# Shaping a minibinder against a Vibrio AraC family regulator

Our starting design is a 94-residue minibinder that lays its third strand and third helix against an AraC family transcriptional regulator from Vibrio atlanticus. All structures and binding effects here come from computation, not measurement.

Target: MNINVVDCKSTEILYSRGSGKYNDAAANAWGQLMPFVYSNRLIQPETIMIGISHDDPNITHVDNIRYDACATIVTEMELPEGIDRKTILGGKYAKALHKGTYEKLSEAYSYLLLKWLPDSGFELRDQPCFEVYLNRDPRRTKPENLKTEIYIPIK

Starting design: MRIFKADGNYALEILDPKGELEVLYFTKEELKEALKALLESDVSEEERKIIEEMLKEVEKGEGEEKLLGEDVSEETKRLYWRIVDRLIEELDRR

Folding the sequences together gives this model.
């Protein structure tokens, strides 16, 4: 897994938050965000889909796990309940490309946080990790061809 | 953009903004139905011509590899991406 240190710009996004057990939070969050952005034709070729996992499942009770489904969309449109605006703060990140199924993402995060980071000389910033989904539609992509960039906020 | 038959389905092959290949899989019926729905929508004349060509290839029914556009200018890539996004949007409504 190739790991690069990058400087990212702050990015404005639309998001919907899900919570709950295991993958339910992500399914609920995307299920709320995507109908709104598709029906209003807010997706552009340059739009980036981002996932933010706010909680460590080894520490936080499973019912309280929070996930944000995010899209890099800037609009003045009035937003429905459950969809909001925020900024993903820029700064220094460790970026790693994960190729493969989403089920294996937890292994990639564990390696980055428990193995790579301690030996790197960097420290975590007090910001969430996030992941960028590089496939236009994962549901129509073979799982082995999925690509996800993982961003770890470092200092 | 290419369209071809793969594993009993149809595949659309496009370039992402970084120039890397992405392949999306559709059943014949869902692709045909979505393309017909897009022709009834407010697509541009340029989009309409491409959608009509795609529909002709899908309705032919016997998938061989087919290229729908060899020009990889930024304008053409954006046009293909808009069409793919419209297909995905249409299929999400179903």
């Amino acid at each position: 897994m190739n790991i690069n240190v990058v400087d990212c710009k702050s990015t404005e996004i639309l998001y919907s938050r899900g919570s709950g057990k295991y993958n339910d939070a992500a399914a609920n969050a995307w299920g709320q965000l995507m109908p709104f952005v598709y029906s209003n034709r807010l997706i552009q070729p340059e739009t980036i889909m981002i996932g933010i996992s706010h909680d460590d499942p080894n520490i936080t009770h499973v019912d309280n796990i929070r996930y944000d489904a995010c899209a890099t969309i800037v609009t003045e449109m009035e937003l429905p309940e459950g969809i909001d605006r925020k900024t993903i703060l820029g700064g220094k990140y460790a970026k790693a490309l994960h190729k493969g199924t989403y089920e294996k993402l937890s292994e990639a995060y564990s390696y980055l946080l428990l193995k790579w980071l301690p030996d790197s000389g960097f420290e975590l910033r007090d910001q969430p990790c996030f992941e960028v989904y590089l496939n236009r539609d994962p549901r129509r992509t073979k799982p082995e061809n999925l690509k996800t960039e993982i961003y770890i906020p470092i200092k | 953009m290419r369209i071809f038959k793969a594993d009993g389905n149809y595949a659309l092959e496009i370039l992402d903004p970084k120039g890397e290949l992405e392949v999306l899989y559709f059943t014949k019926e869902e692709l045909k139905e979505a393309l017909k729905a897009l022709l009834e929508s407010d697509v541009s004349e340029e989009e309409r011509k491409i959608i009509e060509e795609m529909l002709k290839e899908v309705e032919k029914g016997e998938g061989e590899e087919k290229l729908l556009g060899e020009d990889v200018s930024e304008e053409t890539k954006r046009l293909y991406w808009r069409i793919v996004d419209r297909l995905i949007e249409e299929l999400d409504r179903r």

On the binder's strand, Tyr25 pairs backbone to backbone with target Arg140. On its helix, Trp81 rests against target Pro45 and Arg136. The binder's Glu30, Asp85 and Asp92 form salt bridges with the target's Arg140, Arg136 and Arg139, respectively.

Each mutant changes binder residues in the working design, the best so far, and is compared with it.

## Lys18Arg, Asp85Asn, Ile88Leu and Asp92Glu

Is this mutant a tighter or a looser binder? Far looser, by prediction, with no reliable placement on the target. Asn85 lacks the charge that paired with target Arg136, while the changes at 88 and 92 reshape side chains touching target Asp137 and Arg139. We cannot single out one cause.

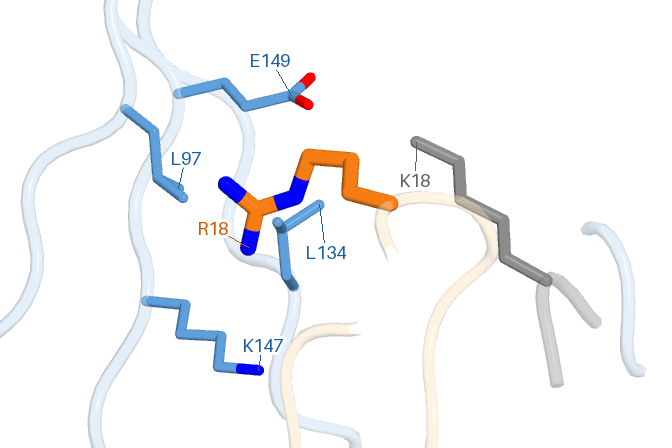
Lys18Arg on the earlier pose near target Leu134, Lys147 and Glu149, with the old side chain gray, the new orange and target residues blue. Dashes in these pictures mark polar contacts in a single prediction; some don't hold up in repeat predictions, and the text doesn't count them.

## Phe26Tyr

Does Phe26Tyr improve complementarity? No, predicted binding worsens sharply, and no dependable pose emerges. Phe26, on the third strand, lies against target Arg140. Tyrosine adds only a hydroxyl, so perhaps this spot has no room or partner for one.

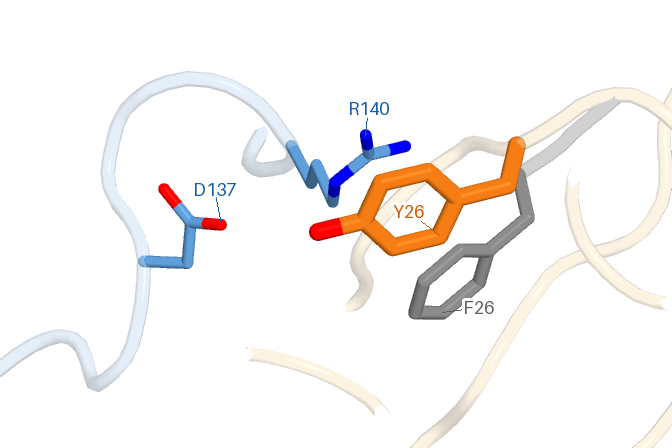
Phe26Tyr on the earlier pose, with target Asp137 and Arg140.

## Glu30Leu and Arg78Met

Would you call this pair a gain or a loss? Seemingly a large loss, and the modelled docking becomes uncertain. Glu30, on the first helix, pairs with target Arg140, and Arg78, on the third, with target Glu46. Neutral replacements can make neither salt bridge, a plausible explanation.

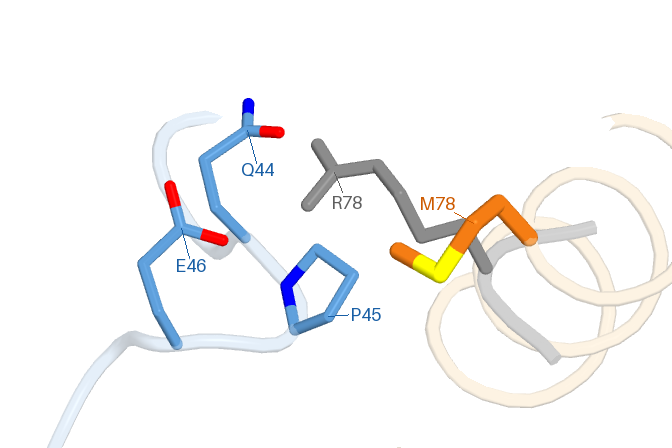
Arg78Met on the earlier pose, with target Gln44, Pro45 and Glu46.

## Ala6Glu and Pro17Arg

Do these mutations tighten or loosen binding? They tighten it, in the prediction. On the first strand, Ala6 had no lasting contact, whereas Glu6 forms a salt bridge with target Lys142. In a loop, Pro17 only grazed target Pro45, while Arg17 brushes the stretch from Pro45 to Ile48. Either could help, and both enter the working design.

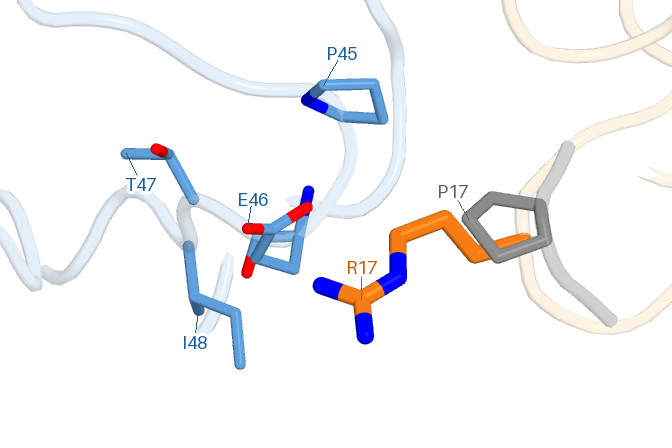
Pro17Arg beside target Pro45, Glu46, Thr47 and Ile48.

## Glu22Asn, Val23Ile, Glu30Gln and Arg86Lys

Does this set improve the fit? No, computed binding is much worse, without a trustworthy pose. Glu22 lay along target Asn135 and hydrogen-bonded to the Arg136 backbone, which shorter asparagine may not reach. Gln30 also gives up the charge facing target Arg140. The four effects remain entangled.

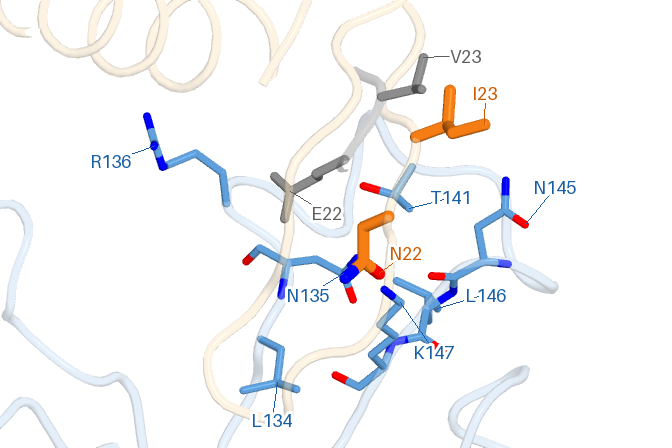
Glu22Asn and Val23Ile on the earlier pose, near target Asn135, Arg136 and Thr141.

## Lys18Asn

Is Lys18Asn a gain or a loss? A predicted gain. The loop's Lys18 formed a salt bridge with target Glu149 but sat near target Lys95, another positive charge. Asn18 hydrogen-bonds to Glu149 instead, probably keeping a useful link without the repulsion. We carry it forward.

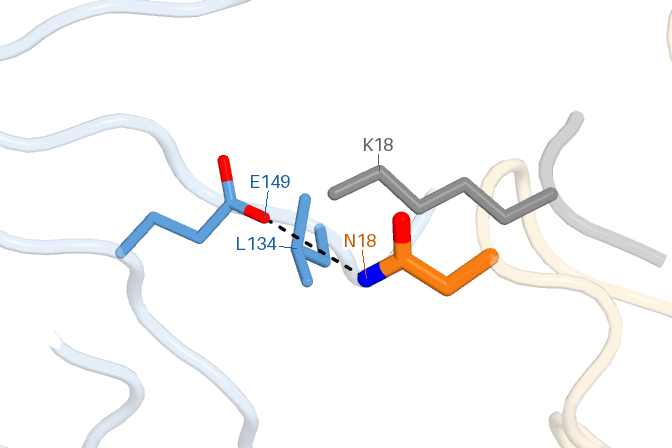
Lys18Asn with target Leu134 and Glu149.

## Ser44Thr and Asp92Glu

Tighter or looser with this pair? Much looser, the prediction says. Loop position 44 has no lasting contact either way. Asp92 touched target Tyr38 and paired with Arg139, but Glu92 does neither. The binder shifts, and its Glu22 and Val84 stop resting against target Arg136.

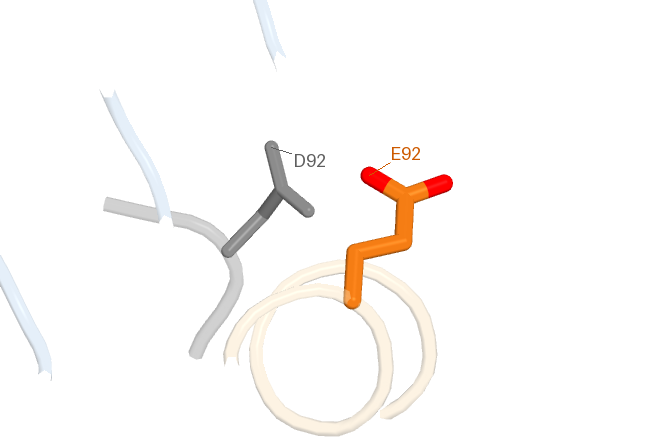
Asp92Glu, with the old binder laid onto the new pose and no target residue near enough to draw.

## Ile14Val and Val84Phe

Do these two improve complementarity? No, modelled binding falls steeply. Val14, on the second strand, gains contact with target Arg136, but Phe84, on the third helix, only skims the arginine that valine sat against. The bulky ring may disturb the seating: despite new contacts elsewhere, binder Asp42 loses its salt bridge to target Arg41.

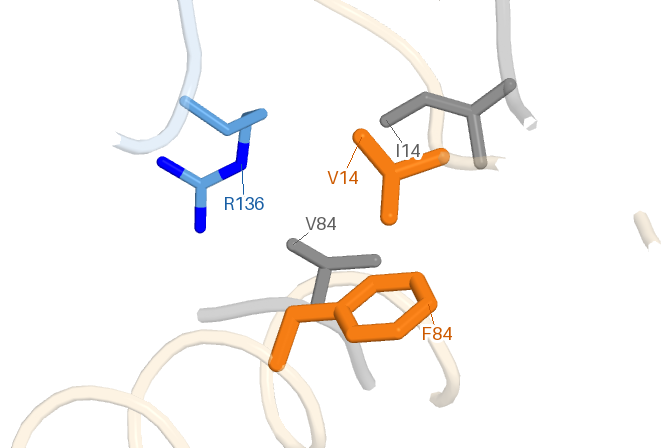
Ile14Val and Val84Phe around target Arg136.

## Asp92Glu

What is your verdict on Asp92Glu alone, gain or loss? A large predicted loss, with no convincing pose. Glutamate keeps the charge but adds one methylene, suggesting that the site by target Tyr38 and Arg139 is sensitive to length.

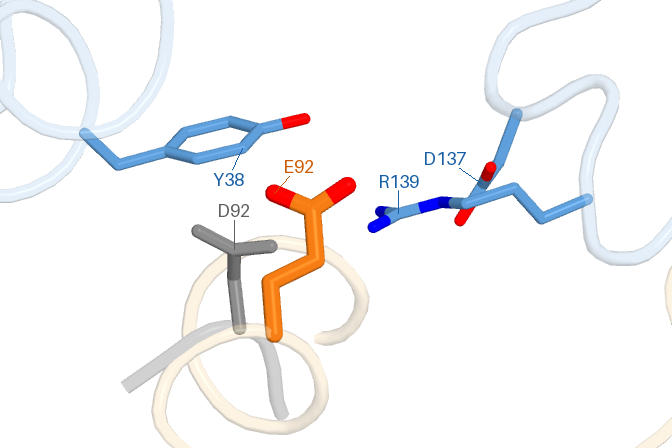
Asp92Glu on the earlier pose, with target Tyr38, Asp137 and Arg139.

## Glu30Ala, Arg86Gln, Leu91Lys and Arg93Ala

Should this mutant bind more tightly or more loosely? Far more loosely, by computation, and its placement is unresolved. Removing binder Arg86 and Arg93 ought to ease repulsion from target Arg41. However, Ala30 cannot pair with target Arg140, and Lys91 brings positive charge near it, which may outweigh any relief.

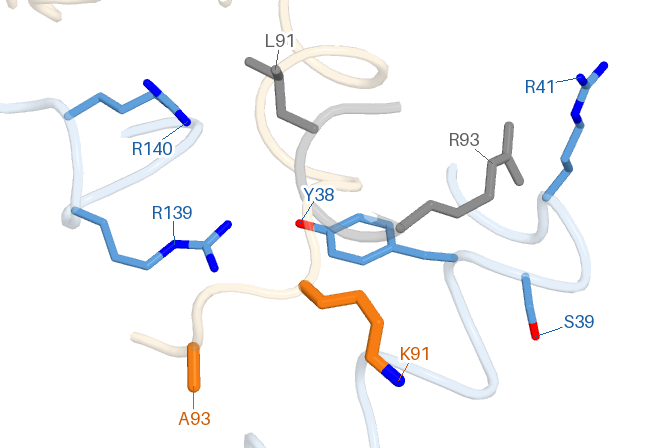
Leu91Lys and Arg93Ala on the earlier pose, near target Arg41, Arg139 and Arg140.

## Glu6Gln, Tyr25Arg, Phe26Trp and Arg82Tyr

Is the interface better matched with these four? No, predicted binding drops greatly, leaving no credible pose. Gln6 removes a negative charge near target Lys142 while Arg25 adds a positive one. Trp26 and Tyr82 put different bulk against target Arg140 and Pro45. Any could contribute.

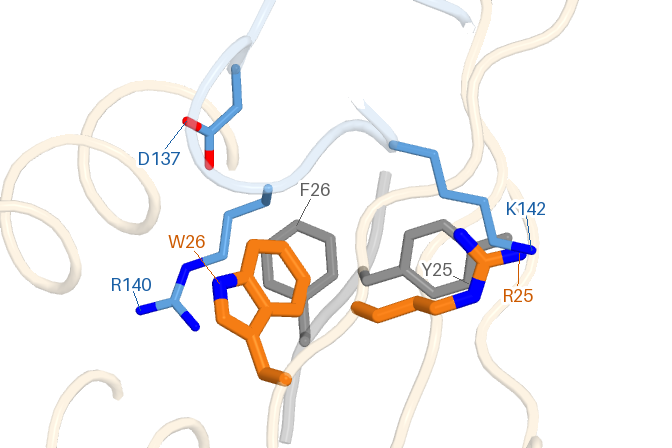
Tyr25Arg and Phe26Trp with target Asp137, Arg140 and Lys142.

## Asp85Leu

Gain or loss for Asp85Leu? A loss, as modelled. Leucine keeps the contact with target Ile43 and adds Gln44, but forfeits the salt bridge to Arg136, which binder Val84 also stops touching. Charge pairing seems worth more here than added nonpolar surface.

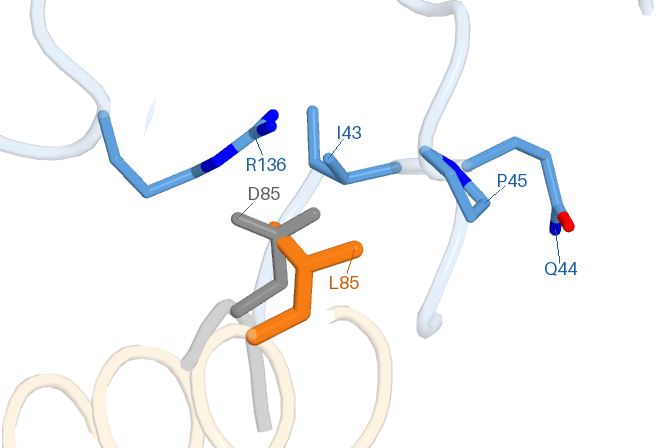
Asp85Leu among target Ile43, Gln44, Pro45 and Arg136.

## Asp7Glu, Glu20Asp, Ile50Val and Glu53Met

Is this combination tighter or looser? Tighter, by prediction. Loop position 7 and second-helix positions 50 and 53 have no lasting target contact before or after, and Asp20 only grazes target Lys147, with which Glu20 formed a salt bridge. These contacts do not explain the gain. All four join the working design.

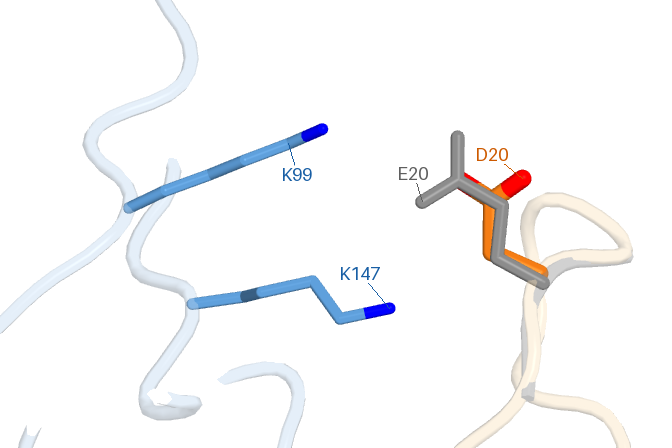
Glu20Asp near target Lys99 and Lys147.

## Tyr10Trp and Asp85Leu

Does this pairing improve complementarity? No, computed binding worsens. Position 10, on the second strand, stays off the interface. Leu85 spreads across target Ile43, Gln44 and Pro45, again without the Arg136 salt bridge. The binder also loses hydrogen bonds from Asn18 to target Glu149 and from the Leu21 backbone to target Lys147.

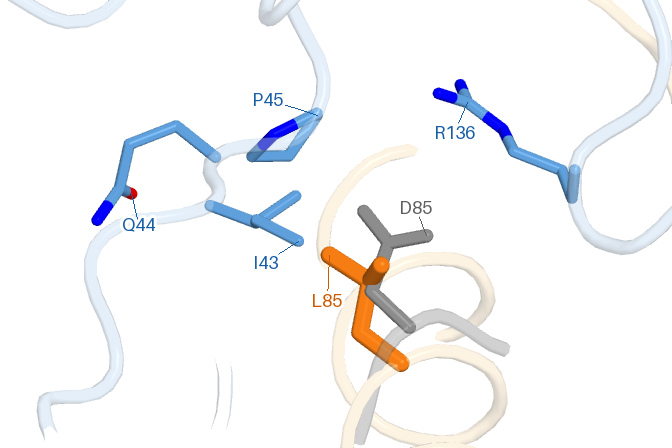
Asp85Leu with target Ile43, Gln44, Pro45 and Arg136.

## Asp92Glu in the current working design

Would you expect a gain or a loss in this background? The prediction is a large loss. Glu92 retains both target Tyr38 and the Arg139 salt bridge, yet the hydrogen bonds from binder Asn18 and Leu21 disappear. Accommodating the longer side chain may unsettle contacts elsewhere.

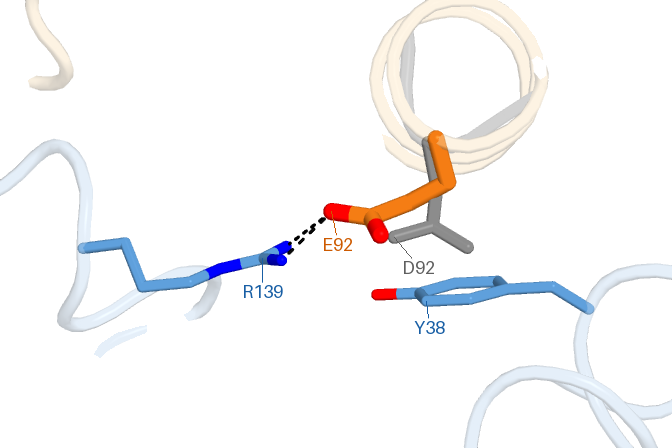
Asp92Glu with target Tyr38 and Arg139.

## Asn18Glu, Tyr25Met, Asp85Phe and Asp92Glu

Does this mutant hold tighter or looser? Far looser, as modelled. Glu18 loses target Glu149, Phe85 loses the salt bridge to target Arg136, and Glu92 approaches the similarly charged target Asp137. Met25 preserves the backbone bonds to target Arg140, which do not require a tyrosine ring. Asp92Glu alone already gives a large predicted loss, so the others are hard to judge.

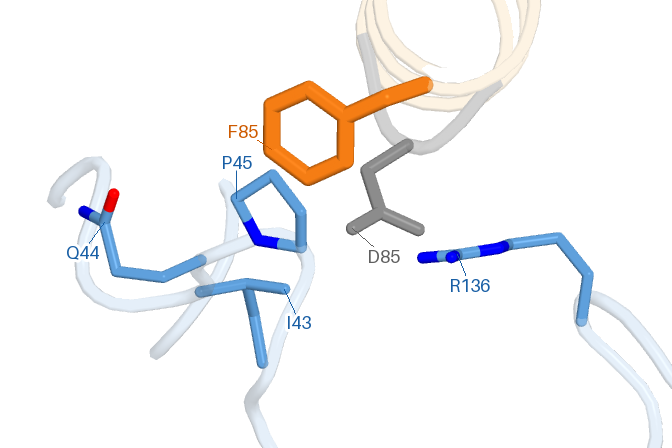
Asp85Phe beside target Ile43, Gln44, Pro45 and Arg136.

## Arg17Ala

Does Arg17Ala improve the fit? No, predicted binding worsens. Arg17 now lies against target Ile48 and Leu134, contacts that alanine loses. Binder Asp16 and Leu21 also release target Lys147, and Asn18 releases target Glu149, so the long side chain probably steadies this whole stretch.

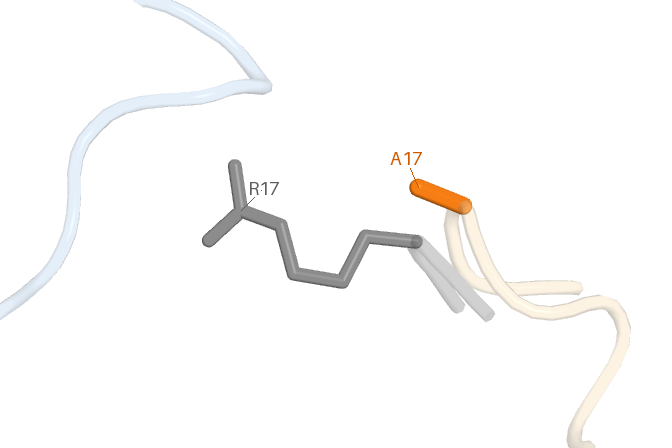
Arg17Ala, with the old binder laid onto the new pose and no target residue near enough to draw.

## Arg17His, Arg78Thr, Trp81Phe and Arg86Met

How would you judge these, gain or loss? Seemingly a large loss in computed binding. His17 trades target Ile48 and Leu134 for Pro45, and the links to target Lys147 and Glu149 go again. Thr78 loses the salt bridge to target Glu46. Phe81 keeps tryptophan's partners and Met86 removes a repulsion, but we cannot separate their effects.

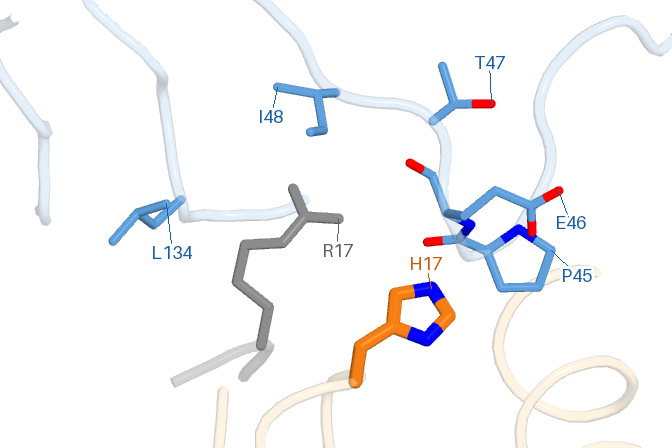
Arg17His near target Pro45, Ile48 and Leu134.

## What this target wants from a binder

The best design carries Ala6Glu, Asp7Glu, Pro17Arg, Lys18Asn, Glu20Asp, Ile50Val and Glu53Met. It is predicted to bind far better than the start, with a confidently modelled interface.

Final design: MRIFKEEGNYALEILDRNGDLEVLYFTKEELKEALKALLESDVSEEERKVIEMMLKEVEKGEGEEKLLGEDVSEETKRLYWRIVDRLIEELDRR

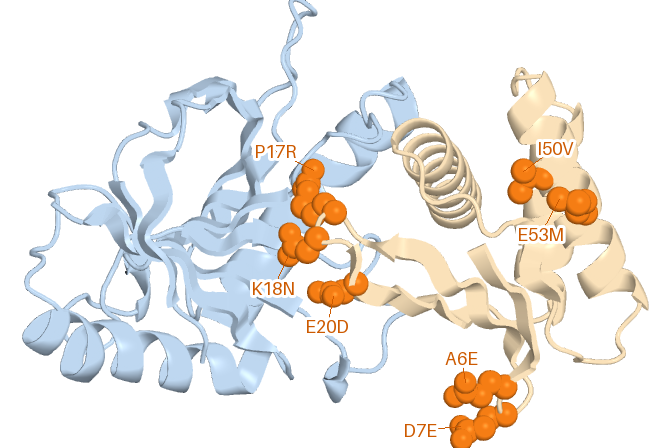
The final complex, target pale blue and binder pale orange, with side chains that differ from the start as orange spheres.

The predictions favor acidic side chains facing the target's positive charges: Glu6 for Lys142, Asp16 for Lys147, Glu30 for Arg140, Asp42 and Glu89 for Arg41, Asp85 for Arg136 and Asp92 for Arg139. Binder Arg78 answers target Glu46. Single mutations support aspartate at 85 and 92; the other pairings rest on modelled contacts or combined changes.

In the binder's loop, the predictions favor long Arg17 against target Ile48 and Leu134, and neutral, polar Asn18 toward target Glu149. Along the strand, they keep Glu22 by target Arg136, with the backbone of residue 25 and the ring of Phe26 at target Arg140. On the helix, Trp81, Val84 and Ile88 supply nonpolar surface around target Arg136.

The predictions argue against lengthening Asp92, adding a hydroxyl to Phe26, cutting back Arg17 or trading the charge of Asp85 for hydrophobic bulk. Even a conservative substitution can be costly on this surface.